# Shaping an antibody against a CpcS/CpeS lyase homolog

Our target is a chromophore lyase CpcS/CpeS homolog from the red algal family Gracilariaceae. The site spans several strands and their neighbouring loops, mixing hydrophobic and charged side chains.

Here is the target: MTYKNILDKLVGKWIHQRTSYFIHNQQIDYHQEEIKLKQIDNIYISTKDNNSLYQYELSNKINNQKIYYIFSKQEESEFGKLHKITNDEIKYYRFTIHTHNCIKIESVRENISYNEYIYLINNRFKITISILKRGQKYLATSFISEIKIFN

And here is our starting antibody Fv: VH: QVQLVQSGAEVKKPGASVKVSCKASGYTDDDYAINWMRQAPGQGLEWMGWIFPLVGFTTYADKFQGRVTFTLDTSISTAYMELSRLRSDDTAVYYCARELVNEGPLSYVFDIWGQGTLVTVSS VL: DVVMTQSPLSLPVTLGQPASISCRSSQSLENIYGENLLHWYLQKPGQSPQLLIYLASNRASGVPDRFSGSGSGTDFTLKISRVEAEDVGVYYCMQGVQSPPTFGQGTKLEIK

Computed backbone of the complex, before any changes:
């Protein structure tokens, strides 16, 4: 299977396992859930830069909350903007297609930095590592493994 | 310099609708959400919801769900708030405000406000 | 909904003297980054609100350094070191930690 856009490799149903370590209060959180990421078509396009929008909806089986991921980039570009939209807020990130199988997502504001690396190991398995820092101090880190469910 | 300019004051009868415009002027390459608030005479501020112009997504406060609609005319950089089935207690000054979404965890930081639009509902 | 409670609601101040406004929330405003999503706005007479302080303690662009914000969790304070005539108006705190964002009742600052 050949993908024209690396972002489309994120699509599917996944067993999502997350371990998070919050260094400030020394908490370790585990959870496992089934998630579905699907591409959506949105007819409301309001870009000033003639960017292409790559739109995805994340859902899980347990609750009604949905998260929308809106990647904006020019067709030939390997970087762009990412907006994460929930019921409560809109968050902004920059993304880079770092290698053939790695997507870097970052947000830097004053002295707070967030970095996330999504490694597409193969078409059934991906790993995500995230790091949150203030200055040079680590605040939180997480490790995610996701295994695709074929129906 | 970015400014938000709203439409003028309106007088309406109960049961009517009102449509308030909010035009963004000045250049920005930032993405933003337009939030709507209102303030009844002599009272505090009340949030009504937001629209995100990039994709047209909306969120409405529960109190206004079913009576308020946010829309866009991107060709003139203008957002609209329409409130239907007006009642006398909808008399208020209505504000639009910009929330920059290029600023990570600064949710609901309203850095630029429109001048306000007085809507009076009287029989 | 998060309830925001301000005190005092009316604050007469002599010109040149300090002023202090308190804001309490019904639940913590701290996010996972350790930041407090508590913002202060000033509404001068006949004007729309303007951003004064964001994230509890950061002054917005153009705000004089006589304004300062402090606090964490559920208790927050806005201080004016020396009140000037242009500081007259209604001060609102607002939480941005969860939808719907909610405002305090306002504190009316007046020169006596």
């Amino acid at each position: 299977m050949t993908y024209k856009n690396i972002l489309d490799k994120l699509v599917g149903k996944w067993i999502h396992q997350r371990t998070s370590y919050f260094i400030h209060n020394q908490q370790i959180d585990y959870h496992q859930e089934e998630i579905k990421l699907k591409q959506i078509d949105n007819i409301y396009i309001s870009t000033k830069d003639n960017n292409s929008l790559y739109q995805y909806e994340l859902s899980n089986k347990i609750n009604n909350q949905k998260i929308y991921y809106i990647f904006s980039k020019q067709e030939e570009s390997e970087f762009g903007k990412l907006h994460k939209i929930t019921n409560d807020e809109i968050k902004y990130y920059r993304f880079t297609i770092h290698t053939h199988n790695c997507i870097k997502i970052e947000s830097v504001r004053e002295n707070i930095s967030y970095n996330e690396y999504i490694y597409l190991i193969n078409n059934r398995f991906k790993i995500t590592i995230s790091i949150l820092k203030r200055g040079q101090k680590y605040l939180a880190t997480s490790f995610i493994s996701e295994i695709k469910i074929f129906n | 310099q970015v400014q938000l300019v709203q439409s003028g004051a309106e007088v309406k009868k109960p049961g009517a609708s009102v449509k308030v415009s909010c035009k963004a002027s000045g250049y920005t390459d930032d993405d933003y959400a337009i939030n709507w608030m209102r303030q009844a005479p002599g009272q505090g501020l009340e949030w009504m919801g937001w629209i995100f112009p990039l994709v047209g997504f909306t969120t409405y406060a529960d109190k206004f769900q079913g009576r308020v609609t946010f829309t866009l005319d991107t060709s003139i950089s203008t957002a609209y708030m329409e409130l239907s089935r007006l009642r006398s207690d909808d008399t208020a000054v209505y504000y639009c405000a910009r929330e920059l979404v290029n600023e990570g965890p600064l949710s609901y930081v309203f850095d630029i406000w429109g001048q306000g639009t007085l809507v009076t509902v009287s029989s | 909904d998060v309830v925001m409670t301000q005190s005092p609601l009316s604050l007469p101040v002599t010109l040149g003297q300090p002023a202090s406004i308190s804001c309490r929330s019904s639940q913590s405003l701290e996010n996972i980054y350790g930041e407090n999503l508590l913002h202060w706005y000033l509404q001068k007479p006949g004007q729309s609100p303007q951003l004064l302080i964001y994230l509890a303690s950061n002054r917005a662009s153009g705000v004089p350094d006589r304004f300062s914000g402090s606090g964490s969790g559920t208790d927050f304070t806005l201080k004016i070191s020396r009140v000037e005539a242009e500081d007259v108006g209604v001060y609102y705190c607002m939480q941005g930690v969860q939808s719907p964002p909610t405002f305090g009742q306002g504190t009316k600052l007046e020169i006596k």

H: and L: mark the antibody's heavy and light chains, target residues carry no prefix, and numbering is sequential along each chain. All structures and binding effects are model predictions, so experiments might disagree. Each round makes swaps in the best design so far, which we call the reference.

## 1. H:N102G and L:Y33E

This variant's predicted binding falls far short of the reference. H:Asn102 rests against Tyr92, which glycine hardly reaches. Glutamate keeps the contact L:Tyr33 makes with Leu132 but loses its backbone hydrogen bond to Arg134. The pose also shifts, and hydrogen bonds to His83 and Glu89 disappear.

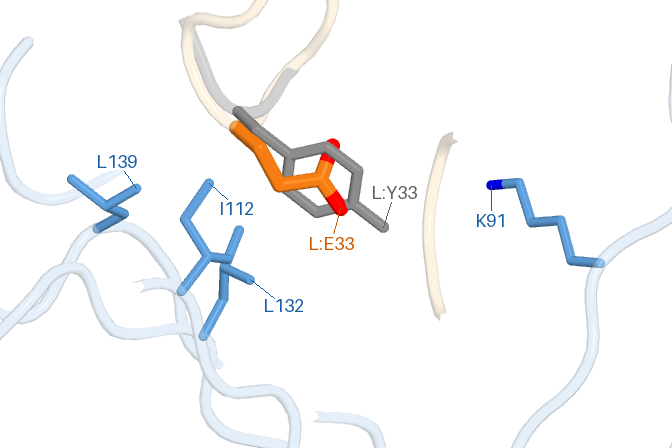
L:Y33E near Ile112 and Leu132, with the old side chain gray, the new one orange and target residues blue. Dashes in these pictures mark polar contacts in a single prediction; the text follows the consensus of the predictions, so the two can differ.

## 2. H:F52Q and H:P105E

The model says these swaps greatly weaken the interface. H:Phe52 lies against His83, Ile85 and Ile90, while H:Pro105 grazes Arg109. The variant cannot be placed reliably, so we can only suspect that polar glutamine covers those isoleucines poorly.

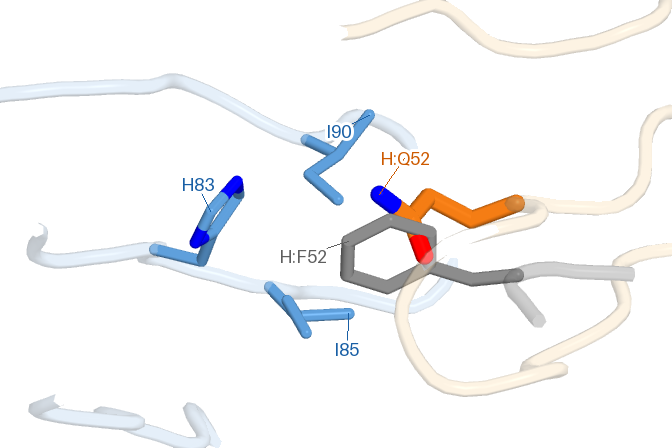
H:F52Q beside His83, Ile85 and Ile90.

## 3. H:L54F and H:F57I

We expect this variant to lose much of its affinity. H:Phe54 keeps leucine's contact with His83 and adds Ser46 and Leu53. H:Ile57 meets Tyr68 and Ile85, as phenylalanine does. However, H:Asp31 stops packing against His83, so the new ring may disturb its neighbours.

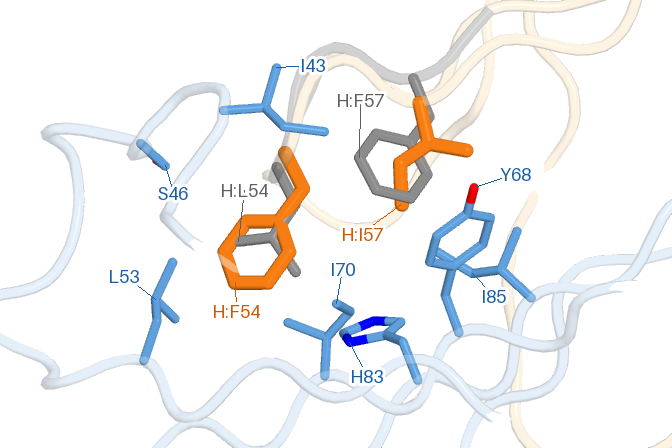
H:L54F and H:F57I with Leu53, Tyr68, His83 and Ile85.

## 4. H:F57Y and L:G34L

For binding, these swaps are predicted to make the antibody superior to the reference. L:Gly34 only brushes Arg134, whereas leucine forms a backbone hydrogen bond to it and reaches His24 and Leu139, plausibly burying more surface. H:Tyr57 keeps Ile85 but leaves Tyr68.

Elsewhere, H:Glu103 gains a backbone hydrogen bond to Arg109, and H:Asp31 loses its hydrogen bond to His83. We cannot divide the credit, and both swaps enter the new reference.

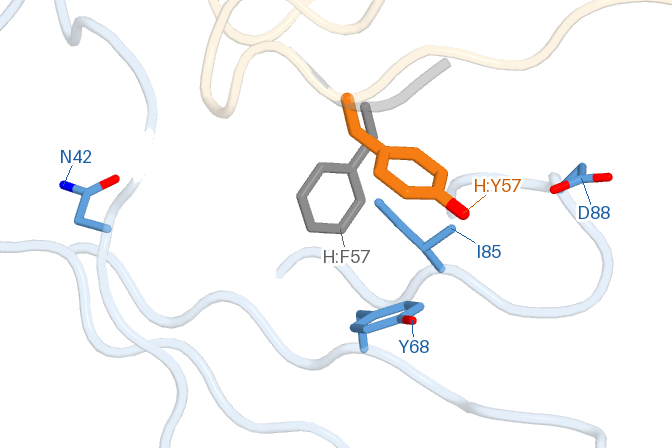
H:F57Y near Tyr68, Ile85 and Asp88.

## 5. H:L54F and H:N102G

Here, modelled recognition of the target is poorer than in the reference. H:Phe54 adds Leu53 to the existing His83 contact, and H:Asp31 regains its hydrogen bond to His83. Heavy position 102 just skims Tyr92 with either residue. These contacts don't explain the decline.

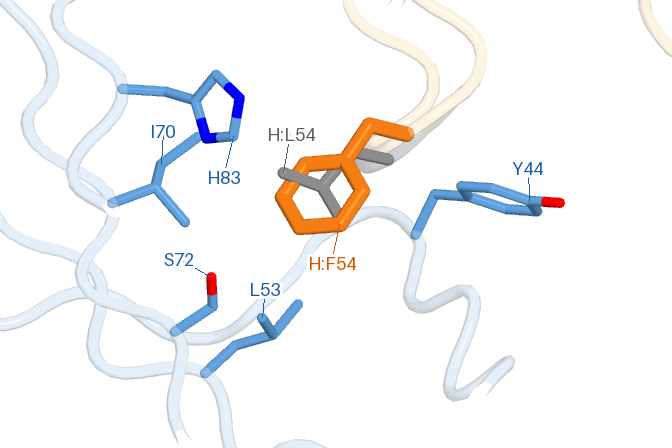
H:L54F among Leu53, Ile70 and His83.

## 6. H:L54F and H:P105A

In silico, this pair should lower affinity sharply. The phenylalanine again meets Leu53 and His83, and the H:Asp31 hydrogen bond returns. Alanine gives up proline's faint contacts with Lys91, Ser107 and Arg109. That seems little to lose, so suspicion falls on the recurring phenylalanine, though we haven't seen it alone.

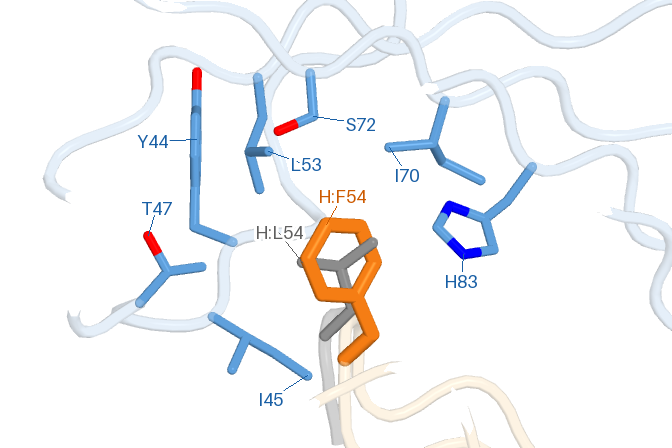
H:L54F with Tyr44, Leu53 and His83.

## 7. H:L54F and H:V55T

In predicted binding, this variant underperforms the reference by a wide margin. Beyond His83, H:Phe54 reaches Leu53 and Ser72. H:Thr55 retains valine's Ile70 contact and adds Tyr44 and Ile85. H:Asp29 gains a salt bridge to Lys81, while H:Glu103 loses its bond to Arg109. Crowding, or a hydroxyl among isoleucines, may outweigh the added contacts.

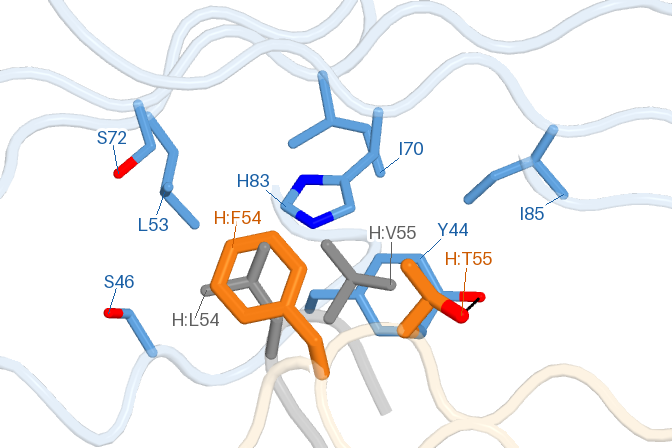
H:L54F and H:V55T near Leu53, Ile70, His83 and Ile85.

## 8. H:N102F and L:L55D

According to the model, these swaps weaken the interface. Heavy position 102 trades a glancing touch on Tyr92 for packing against Arg109. L:Asp55 forms a salt bridge with that same arginine, which leucine scarcely reaches, and H:Val101 picks up Tyr92. All this looks attractive, leaving the loss unexplained.

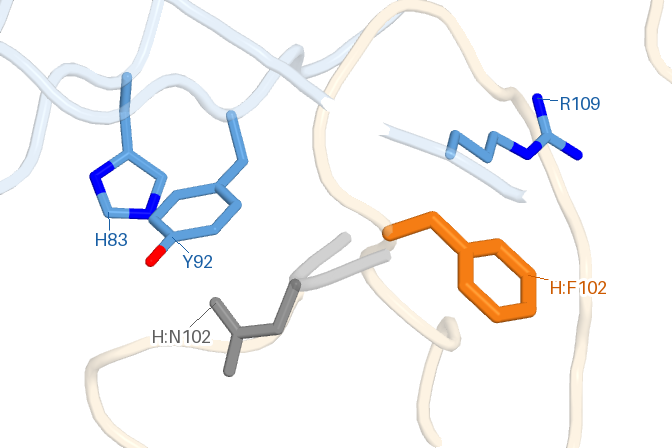
H:N102F with His83, Tyr92 and Arg109.

## 9. H:P105M and L:Y33D

This variant is expected to lose affinity. Methionine, like proline, makes only marginal contact. Aspartate preserves the backbone hydrogen bond from L:Tyr33 to Arg134 but abandons Ile112 and Leu132, a hydrophobic patch that probably suits a ring better than a short, charged group. The H:Glu103 bond to Arg109 also goes.

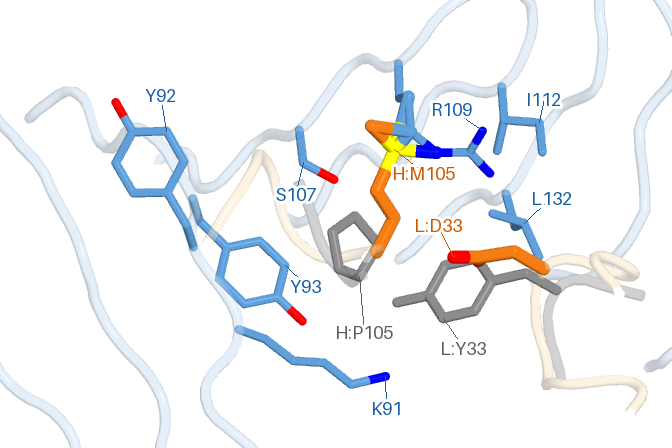
L:Y33D and H:P105M near Arg109, Ile112 and Leu132.

## 10. H:V55L and L:L55Y

In terms of computed binding, this pair makes the antibody far inferior to the reference. H:Leu55 extends beyond valine's Ile70 contact to Tyr44, Leu53 and Gln55, while L:Tyr55 loses even a fleeting touch on Arg109. H:Glu103 lets go of its Arg109 bond, and L:Leu34 leaves Leu139. Perhaps the extra bulk unsettles the fit.

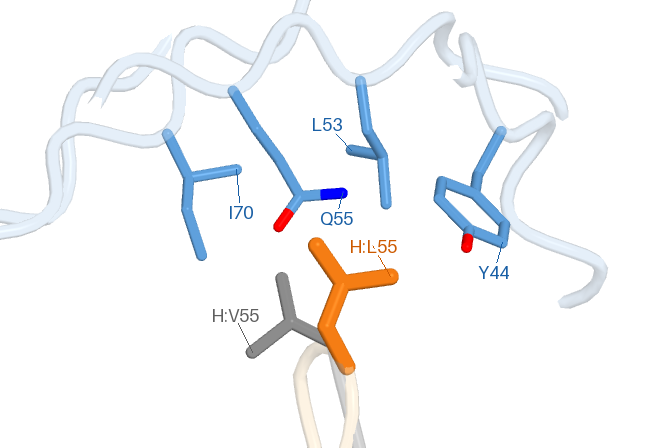
H:V55L among Tyr44, Leu53, Gln55 and Ile70.

## 11. H:D31Q and H:V55W

Predicted recognition is much poorer than in the reference. Neutral glutamine cannot reproduce the salt bridge from H:Asp31 to Lys81, and tryptophan may be too large for valine's place against Ile70. With no dependable pose, both explanations remain inferences.

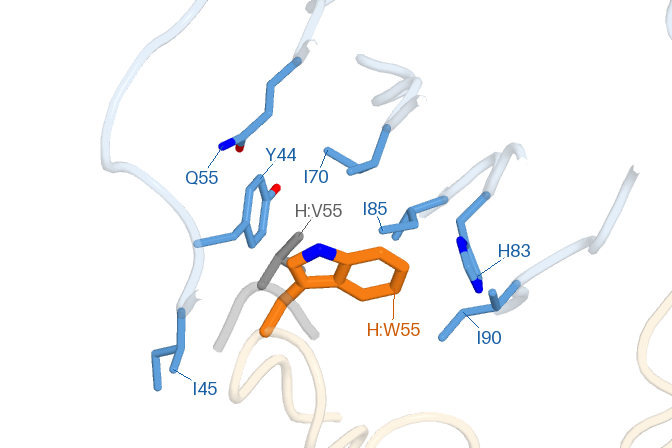
H:V55W with Tyr44, Ile70 and Ile85.

## 12. H:D30Q and L:V97R

In silico, these swaps should leave affinity about the same. Before and after, heavy position 30 skims Ser46, Thr47 and Lys48, and light position 97 grazes Glu89. Such peripheral positions may tolerate changes in charge. H:Val101 loses its Ile90 contact, and we keep the reference.

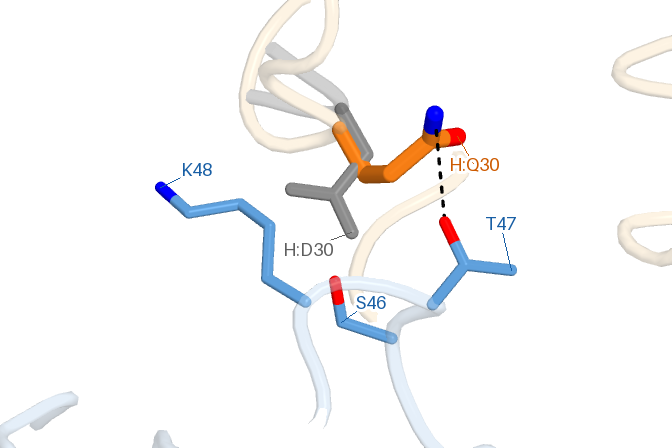
H:D30Q beside Ser46, Thr47 and Lys48.

## 13. H:D29I and L:E35R

This variant's modelled binding trails far behind the reference. There, H:Asp29 pairs with Lys48 and L:Glu35 with Arg109. The swaps remove both acids and could set arginine against arginine. Repulsion is plausible, but no trustworthy pose emerges to show it.

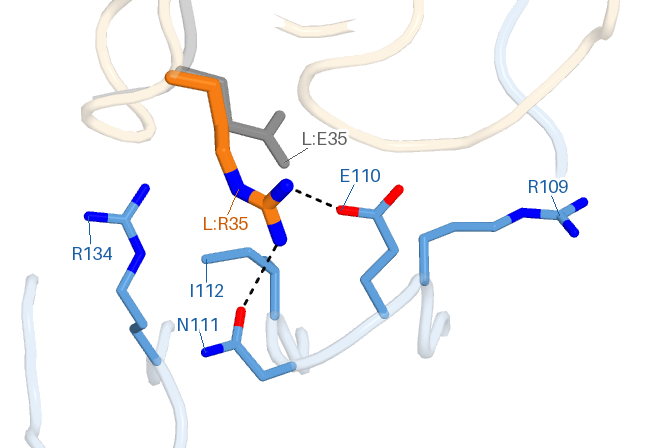
L:E35R near Arg109, Glu110 and Arg134.

## 14. H:P105A and L:P101Y

The model says this pair strengthens the interface, and both swaps join the reference. Of proline's faint contacts, H:Ala105 retains only Arg109. L:Tyr101 just brushes Asp88, where proline has no lasting contact.

The larger changes lie elsewhere. H:Val101 gains packing and a backbone hydrogen bond with His83, and H:Tyr108 settles against Asp88, although the H:Glu103 bond to Arg109 and the L:Leu34 contact with Leu139 vanish. Replacing the prolines may let the loops resettle. Since H:P105A also appears in round 6, any benefit from it may depend on its partner.

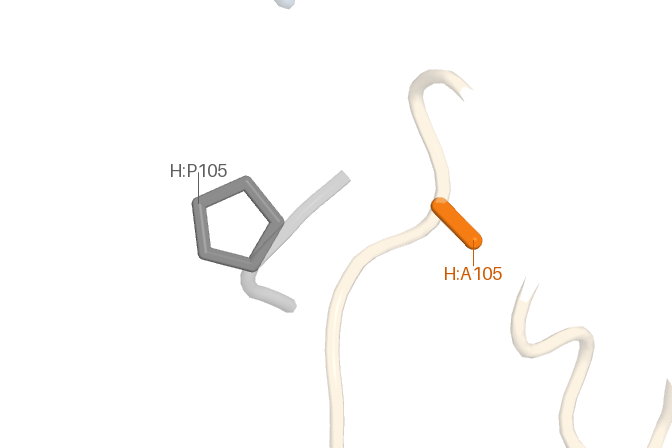
H:P105A with the old binder laid onto the new pose, and no target residue close enough to draw.

## What this target wants

Our best design carries H:F57Y, H:P105A, L:G34L and L:P101Y. It has a confidently modelled interface and is predicted to bind far better than the start.

Here is its sequence: VH: QVQLVQSGAEVKKPGASVKVSCKASGYTDDDYAINWMRQAPGQGLEWMGWIFPLVGYTTYADKFQGRVTFTLDTSISTAYMELSRLRSDDTAVYYCARELVNEGALSYVFDIWGQGTLVTVSS VL: DVVMTQSPLSLPVTLGQPASISCRSSQSLENIYLENLLHWYLQKPGQSPQLLIYLASNRASGVPDRFSGSGSGTDFTLKISRVEAEDVGVYYCMQGVQSPYTFGQGTKLEIK

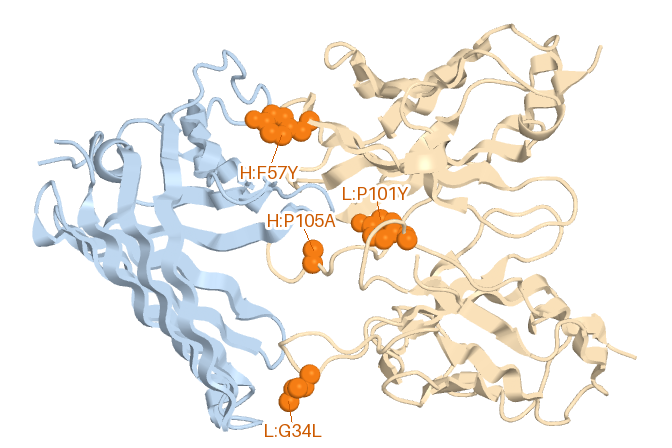
The final complex, with the target pale blue, the binder pale orange and side chains changed from the start as orange spheres.

The predictions favor aromatic cover around Ile85 and Ile90, supplied by H:Trp50, H:Phe52 and H:Tyr57, which now also meets Tyr68 and hydrogen bonds to Gln55. Nearby, they favor modest aliphatic side chains: H:Leu54, H:Val55 and H:Val101. H:Tyr108 holds the Asp88 loop, while L:Tyr33 covers Ile112 and Leu132 and L:Leu34 meets His24, both making backbone hydrogen bonds to Arg134.

They also favor acids facing the target's bases, with H:Asp31 at Lys81, H:Glu103 at Arg94 and L:Glu35 at Arg109.

Remembering that every swap comes paired, the predictions argue against removing those salt bridges, enlarging heavy positions 54 or 55, or putting an acid at light position 33. More contacts alone do not promise better predicted binding.